# Designing a minibinder against ribosomal protein bL21

Target, large ribosomal subunit protein bL21 from Fervidobacterium nodosum: MYAIVENGGKQYKVEVGHLLHTEKMNGVAQGDKVVLDKVVLVKTDDGKVLVGKPYLTNVTITGIVVEHARARKILVGQFIPRKGHKTIKGHRQWYTTIKIENIEIK

Starting binder, 77 residues: GPPFYFEYNFNFKPGMSLRDARRELRAFRDFVLNDALGEASPAERARMRRALRMVFDDLKEEARDAGLDELLDEIDQ

The two are predicted to dock like this:
Amino acid sequence: MYAIVENGGKQYKVEVGHLLHTEKMNGVAQGDKVVLDKVVLVKTDDGKVLVGKPYLTNVTITGIVVEHARARKILVGQFIPRKGHKTIKGHRQWYTTIKIENIEIK
Amino acid sequence: GPPFYFEYNFNFKPGMSLRDARRELRAFRDFVLNDALGEASPAERARMRRALRMVFDDLKEEARDAGLDELLDEIDQ
């Protein structure tokens, strides 16, 4: 069984017992229980595919915040061949890791 | 109130023939195009297409696990 949830304009496949790495969730701390309320789709083990319009209101997904962390620095190289100029830029983004505890269909 | 979702039952079953599996895949694709996407707003369609792409990616893994490798290219379409 898996679900597809939306957070920060992006969609993620989630399964019970797995980790979700998503855009930073404000207002929650490590160890807090969270509810994912934008559930787009669920596929059950017996083959049912529930597709939300736009979201499934009969599905509750809960998880525990594992951490907030910054993404690994992304090195962006700029090369200007005529003079051999090279510029390297780093950029880091925050993300929230959630352990998925339950996917309940009412 | 009316339901806020569409439901369709589809799995590749152990021992399913390639012909039967292809028929079910095409029926599911037709359900997606005609029922799930047919009434959606442009924003809802974009969201649903992204979600449904993940479903079809999962179907590829299911097909591979069931020994239906000949379907992998069709699932990608």

The site comprised target strand residues, including Ile4, Gln11, Val40, Leu41, Lys43 and Gly47 through Gly52, and loop residues such as Asp45, Asp46 and Lys53 through Asn58. Below, residues belong to the binder unless assigned to the target.

All structures and binding effects here were predicted by computation, and none is an experimental finding. Each mutant was compared with the incumbent, the best design so far. The first incumbent was the starting binder, which could not be placed reliably on the target.

## 1. Position 54

The first mutant had isoleucine in place of Met54, a helix 2 residue with no assignable contacts. The swap was computed to be roughly neutral and was dropped. Exchanging a flexible hydrophobic side chain for a branched one left the binder's placement uncertain.

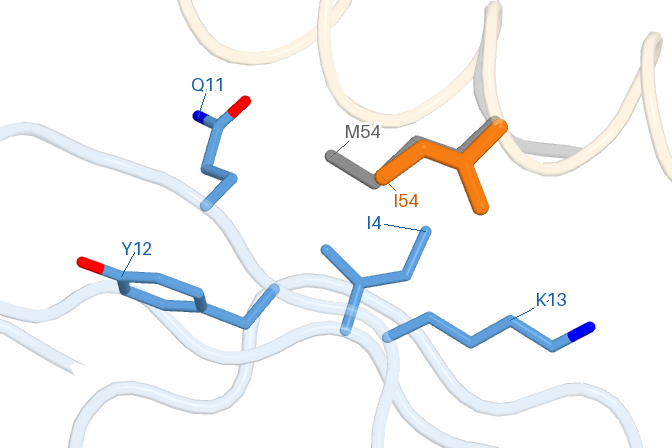
Isoleucine (orange) in place of Met54 (gray), with target Ile4, Gln11, Tyr12 and Lys13 (blue). These views use one predicted model apiece and draw its polar contacts as dashes; the text follows the consensus of the predictions, so the two can differ.

## 2. Position 8

Next came histidine in place of Tyr8, in the binder's strand, again without known contacts. This was predicted to improve binding greatly, and the mutant became the incumbent. His8 hydrogen-bonded to target Val49, backbone to backbone, as paired strands do. Tyrosine has the same backbone, so histidine presumably helped indirectly, by accommodating that pairing.

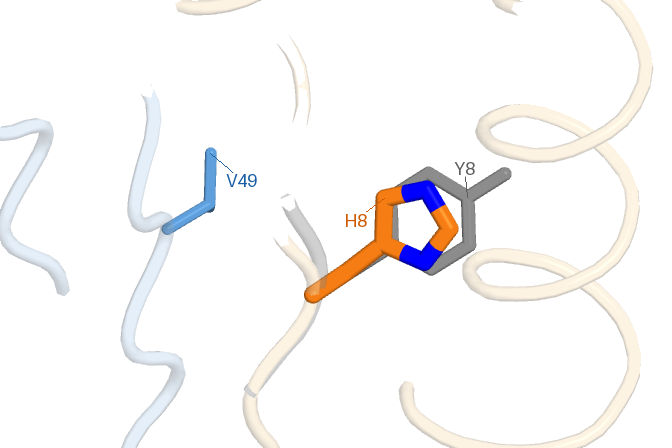
Histidine in place of Tyr8, with target Val49.

## 3. Position 10

This mutant carried arginine in place of Phe10, whose backbone hydrogen-bonded to that of target Gly47. The swap was computed to be unfavorable and was discarded. Arg10 kept the bond, but neighboring Asn11 no longer rested against target Gly47. A long, charged side chain may have disturbed the strand's end.

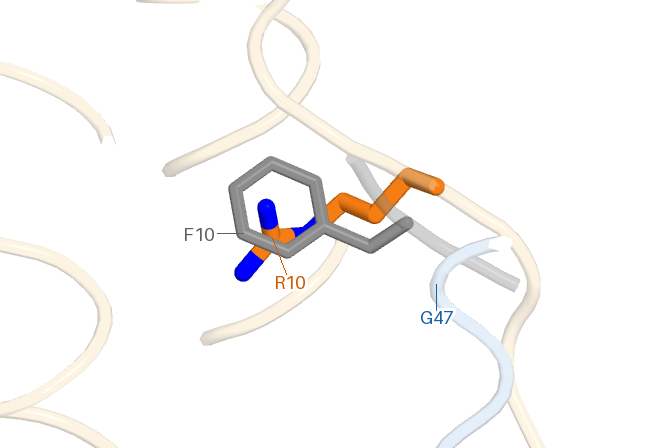
Arginine in place of Phe10, with target Gly47.

## 4. Position 10

Tyrosine in place of Phe10 added a hydroxyl to the same partner of target Gly47. It was predicted to impair binding, so phenylalanine stayed. Tyr10 lay against target Lys43 and Val49 but lost the backbone bond, suggesting that the new packing was a poor trade for strand pairing.

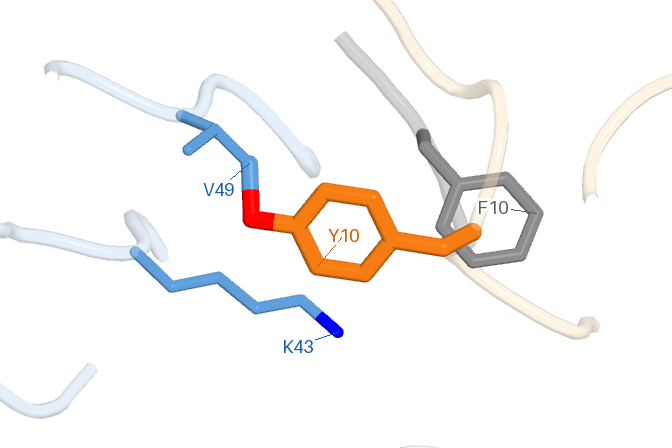
Tyrosine in place of Phe10, with target Lys43 and Val49 and the old binder overlaid on the new pose.

## 5. Position 28

In helix 1, glutamate went in place of Phe28, which rested on target Val49. The swap was computed to be strongly unfavorable and was rejected. The binder lost its defined placement, plausibly because a carboxylate is costly to bury against valine.

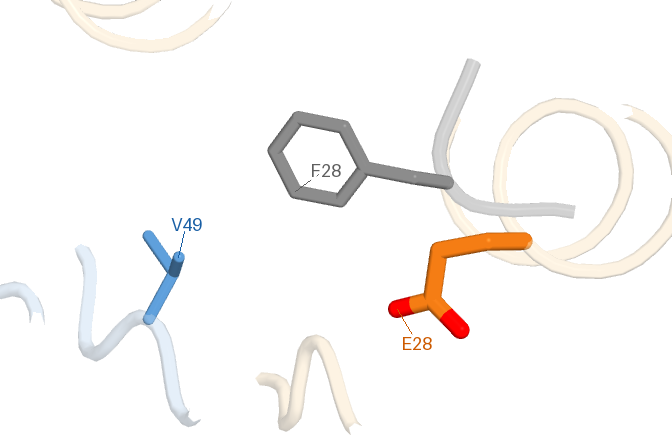
Glutamate in place of Phe28, with target Val49.

## 6. Position 8

Methionine was tried in place of His8, the backbone partner of target Val49. It was predicted to impair binding, and histidine remained. The backbone bond survived, but Asn11 lost its packing against target Gly47, as did Phe31 against target Val51. This side chain apparently influenced how other residues were seated.

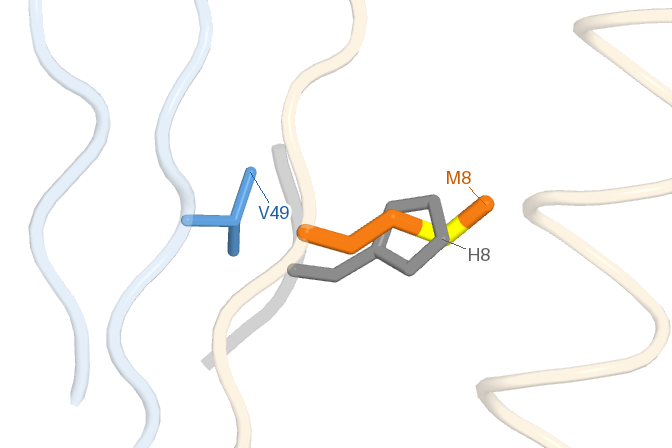
Methionine in place of His8, with target Val49.

## 7. Positions 4 and 28

This mutant had tyrosine in place of both Phe4 and Phe28. Loop residue Phe4 shared a backbone hydrogen bond with target Lys53 and lay against target Leu56, Thr57 and Asn58, while Phe28 touched target Val49. The pair was predicted to impair binding severely and was discarded. No reliable complex emerged. Either hydroxyl could have been hard to bury, but their effects were not separated.

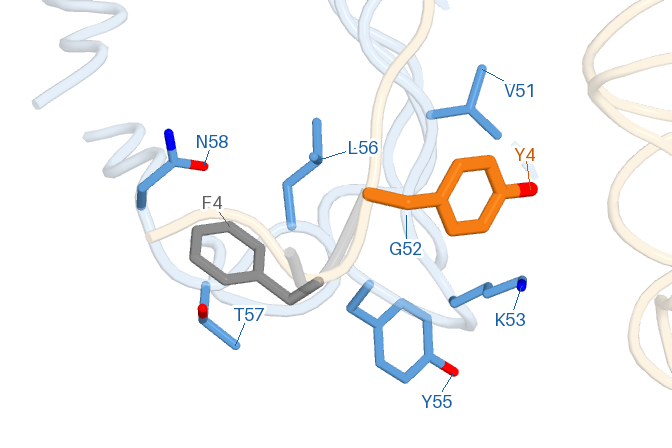
Tyrosine in place of Phe4, with target residues including Lys53, Leu56, Thr57 and Asn58.

## 8. Positions 50 and 52

Helix 2 received aspartate in place of Arg50 and methionine in place of Leu52, which grazed target Gln11 and Leu41, respectively. Predicted binding hardly changed, and the incumbent stood. Asp50 remained marginal, while Met52 settled against target Leu41 and Val51. The charge reversal may have been tolerated because it lay at the interface's fringe.

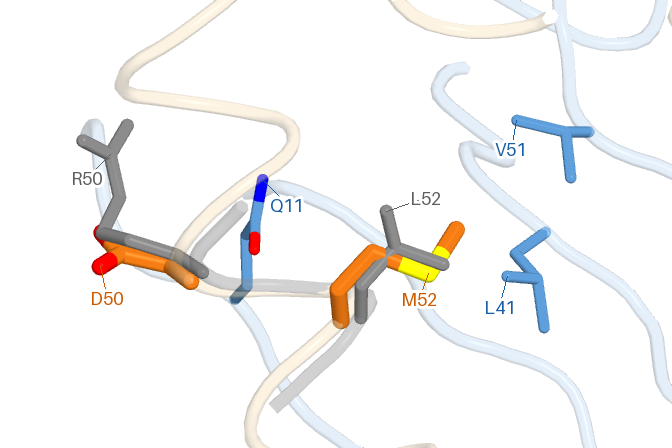
Aspartate in place of Arg50 and methionine in place of Leu52, with target Gln11, Leu41 and Val51.

## 9. Position 51

Threonine went in place of Ala51, a helix 2 residue that touched target Ile4 and hydrogen-bonded through its backbone to target Gln11. The swap was computed to be about neutral and was not kept. Thr51 retained both contacts, reached target Val40 and Leu41, and added a hydrogen bond to target Gln11. Threonine's weaker helix preference may have offset these additions.

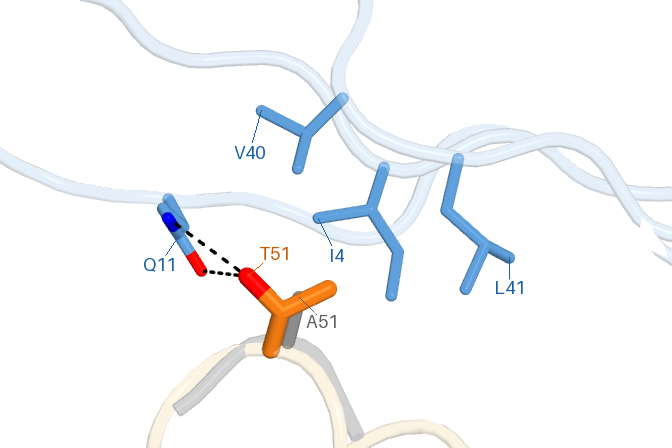
Threonine in place of Ala51, with target Ile4, Gln11, Val40 and Leu41.

## 10. Position 11

This mutant had glutamine in place of Asn11, a loop residue that hydrogen-bonded to the backbone of target Asp45 and touched target Gly47. The swap was computed to be favorable and was carried forward. Glutamine preserved both contacts, and Tyr5 gained packing against target Asn58. The longer amide perhaps let the strand settle more comfortably.

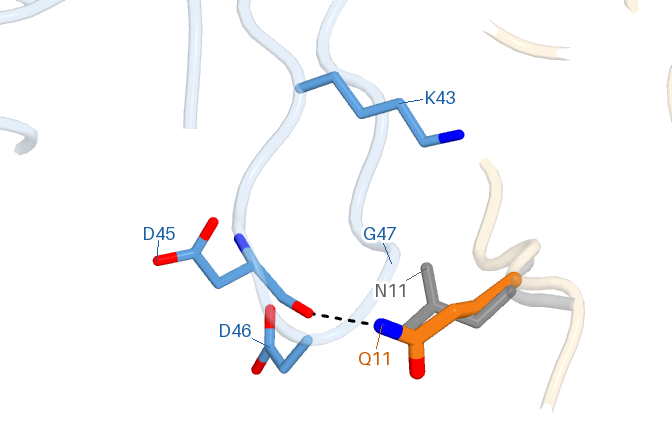
Glutamine in place of Asn11, with target Lys43, Asp45, Asp46 and Gly47.

## 11. Positions 36 and 38

Helix 1 received valine in place of Ala36, which touched target Val51, and alanine in place of Gly38, which had no consistent partner. Together they were predicted to improve binding, and both joined the incumbent. Val36 still met target Val51, Ala38 remained without a partner, and Phe4 regained packing against target Leu56, Thr57 and Asn58, which varied between models. A larger hydrophobic contact, a steadier helix or both could have contributed.

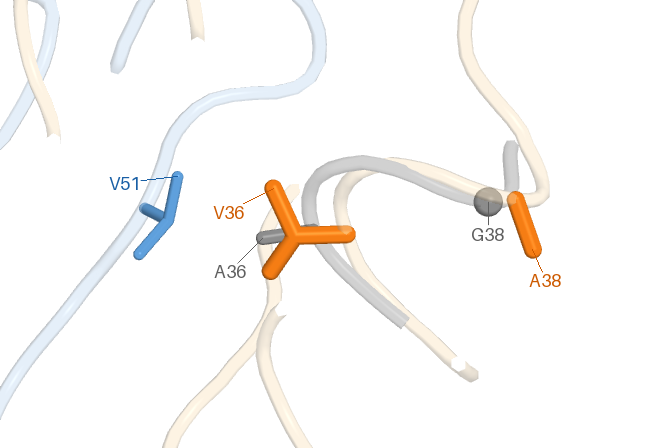
Valine in place of Ala36 and alanine in place of Gly38, with target Val51.

## 12. Positions 50 and 52

Next came glutamate in place of Arg50 and lysine in place of Leu52, which still only brushed target Gln11 and Leu41. The combination was computed to be highly unfavorable and was dropped. Glu50 leaned on target Gln11, Lys52 found no lasting contact, and Phe4 lost its packing on the target loop. Since aspartate with methionine had been tolerated, charge at position 52 was the likelier cause, though it was not tested alone.

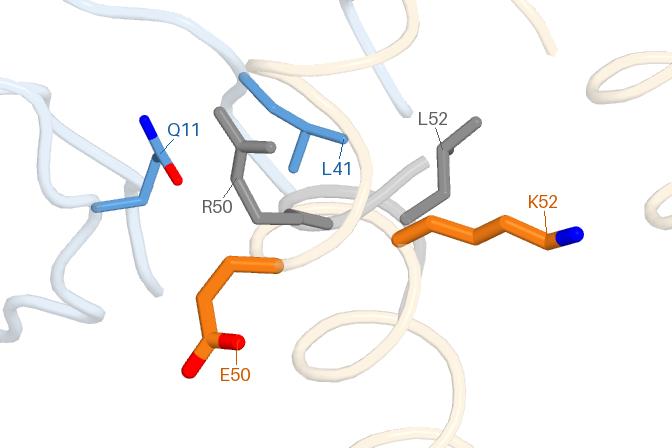
Glutamate in place of Arg50 and lysine in place of Leu52, with target Gln11 and Leu41.

## 13. Position 8

Aspartate went in place of His8, which paired with the backbone of target Val49. It was predicted to impair binding and was rejected. Asp8 lost that bond and merely skimmed target Gly47 and Lys48. Phe4 moved its backbone bond from target Lys53 to Val51 and left target Leu56 and Thr57, while Pro3 reached target Leu56. Aspartate, a poor strand former, seemed to shift the pairing register.

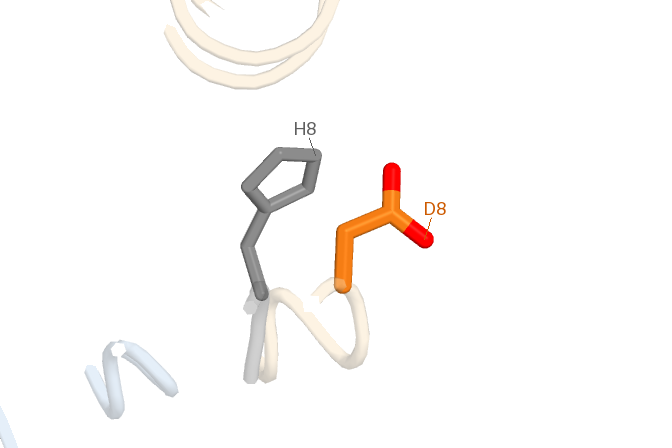
Aspartate in place of His8, with the old binder overlaid on the new pose and no target residue near enough to draw.

## 14. Position 51

This mutant carried glycine in place of Ala51, the partner of target Ile4 and Gln11. The swap was computed to be unfavorable, so alanine stayed. The backbone bond to target Gln11 persisted, but the packing against target Ile4 vanished, and Met48 came away from target Val40 and Val51. Alanine's methyl probably supplied both contact and helix stability.

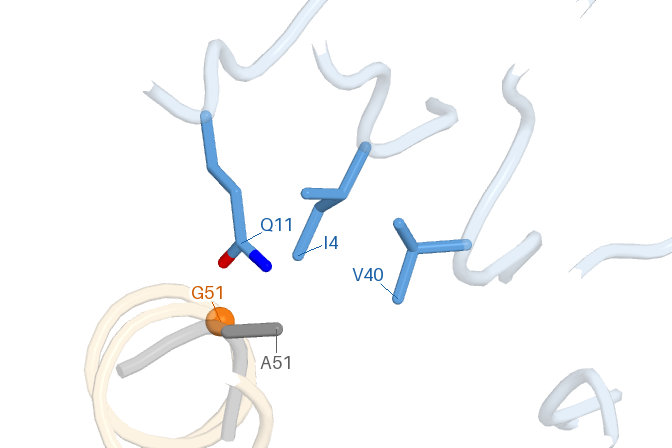
Glycine in place of Ala51, with target Ile4, Gln11 and Val40.

## 15. Position 10

Isoleucine was tried in place of Phe10, still paired with target Gly47. It was predicted to improve binding, giving a new incumbent. The backbone bond held, binder Gln11 reached target Asp46, and Asp58 gained a salt bridge with target Lys43. Being nonpolar and beta-branched, isoleucine may have suited this strand position better than phenylalanine, tyrosine or arginine.

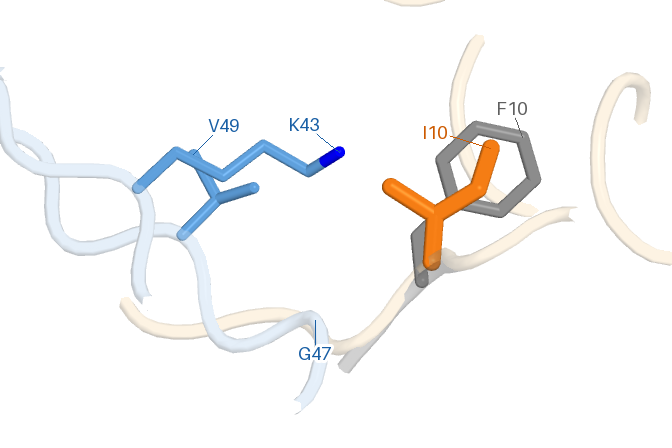
Isoleucine in place of Phe10, with target Lys43, Gly47 and Val49.

## 16. Position 31

Helix 1 received tryptophan in place of Phe31, which lay against target Val51. The swap was computed to be very unfavorable and was discarded. The binder could no longer be placed with confidence, perhaps because the larger ring did not fit.

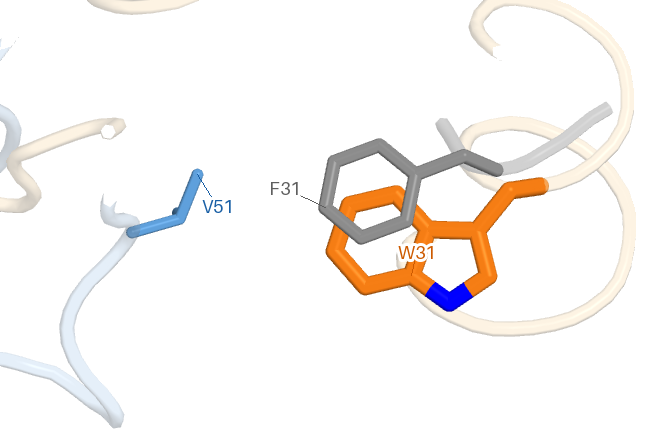
Tryptophan in place of Phe31, overlaid on the earlier pose, with target Val51.

## 17. Positions 44 and 59

This mutant combined glutamine in place of Glu44 with asparagine in place of Leu59, helix 2 residues that lightly touched target Pro54 and Lys43, respectively. The pair was predicted to impair binding greatly and was not kept. No dependable placement remained, which such faint contacts did not explain. Losing leucine may have weakened the binder's own fold, but neither swap was isolated.

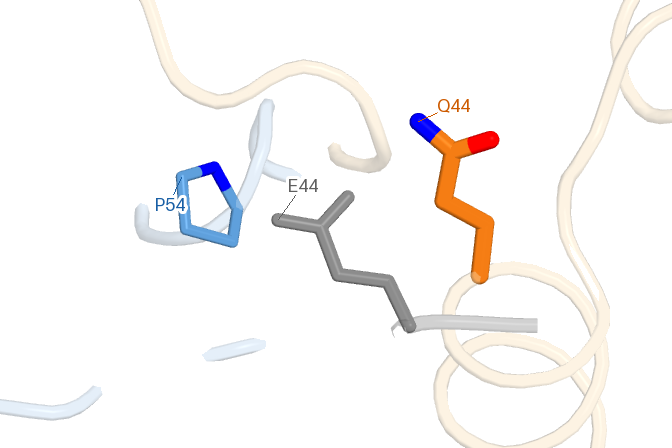
Glutamine in place of Glu44, overlaid on the earlier pose, with target Pro54.

## What this target wanted

The best design overall carried His8, Ile10, Gln11, Val36 and Ala38. It had a confidently modelled interface and was predicted to bind far better than the start.

Final binder: GPPFYFEHNIQFKPGMSLRDARRELRAFRDFVLNDVLAEASPAERARMRRALRMVFDDLKEEARDAGLDELLDEIDQ

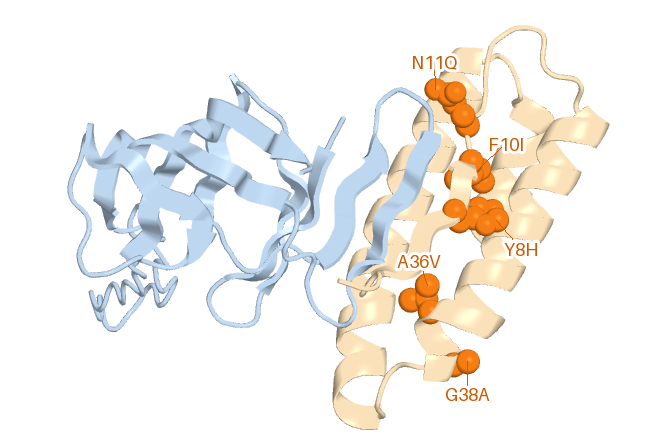
The final complex, with the target pale blue, the binder pale orange and the changed side chains as orange spheres.

The predictions favored a binder strand paired with the target's, with Phe6, His8 and Ile10 bonding to the backbones of target Val51, Val49 and Gly47. Among the residues tried, histidine did best at position 8, isoleucine at 10 and glutamine at 11. At the strand's other end, Phe4 covered target Leu56 through Asn58.

They also favored hydrophobic helix faces: Phe28 on target Val49, Phe31 and Val36 on target Val51, Met48 on target Val40, and alanine or threonine at 51 against target Ile4. Salt bridges, not directly tested, joined Glu7, Glu39, Asp58 and Glu62 to target lysines, and Arg47 to target Glu6.

The predictions argued against arginine or tyrosine at 10, glutamate at 28, tryptophan at 31 and glycine at 51. Paired swaps suggested, less firmly, avoiding added polarity at 4, 52 and 59. Extra contacts alone did not ensure better predicted binding.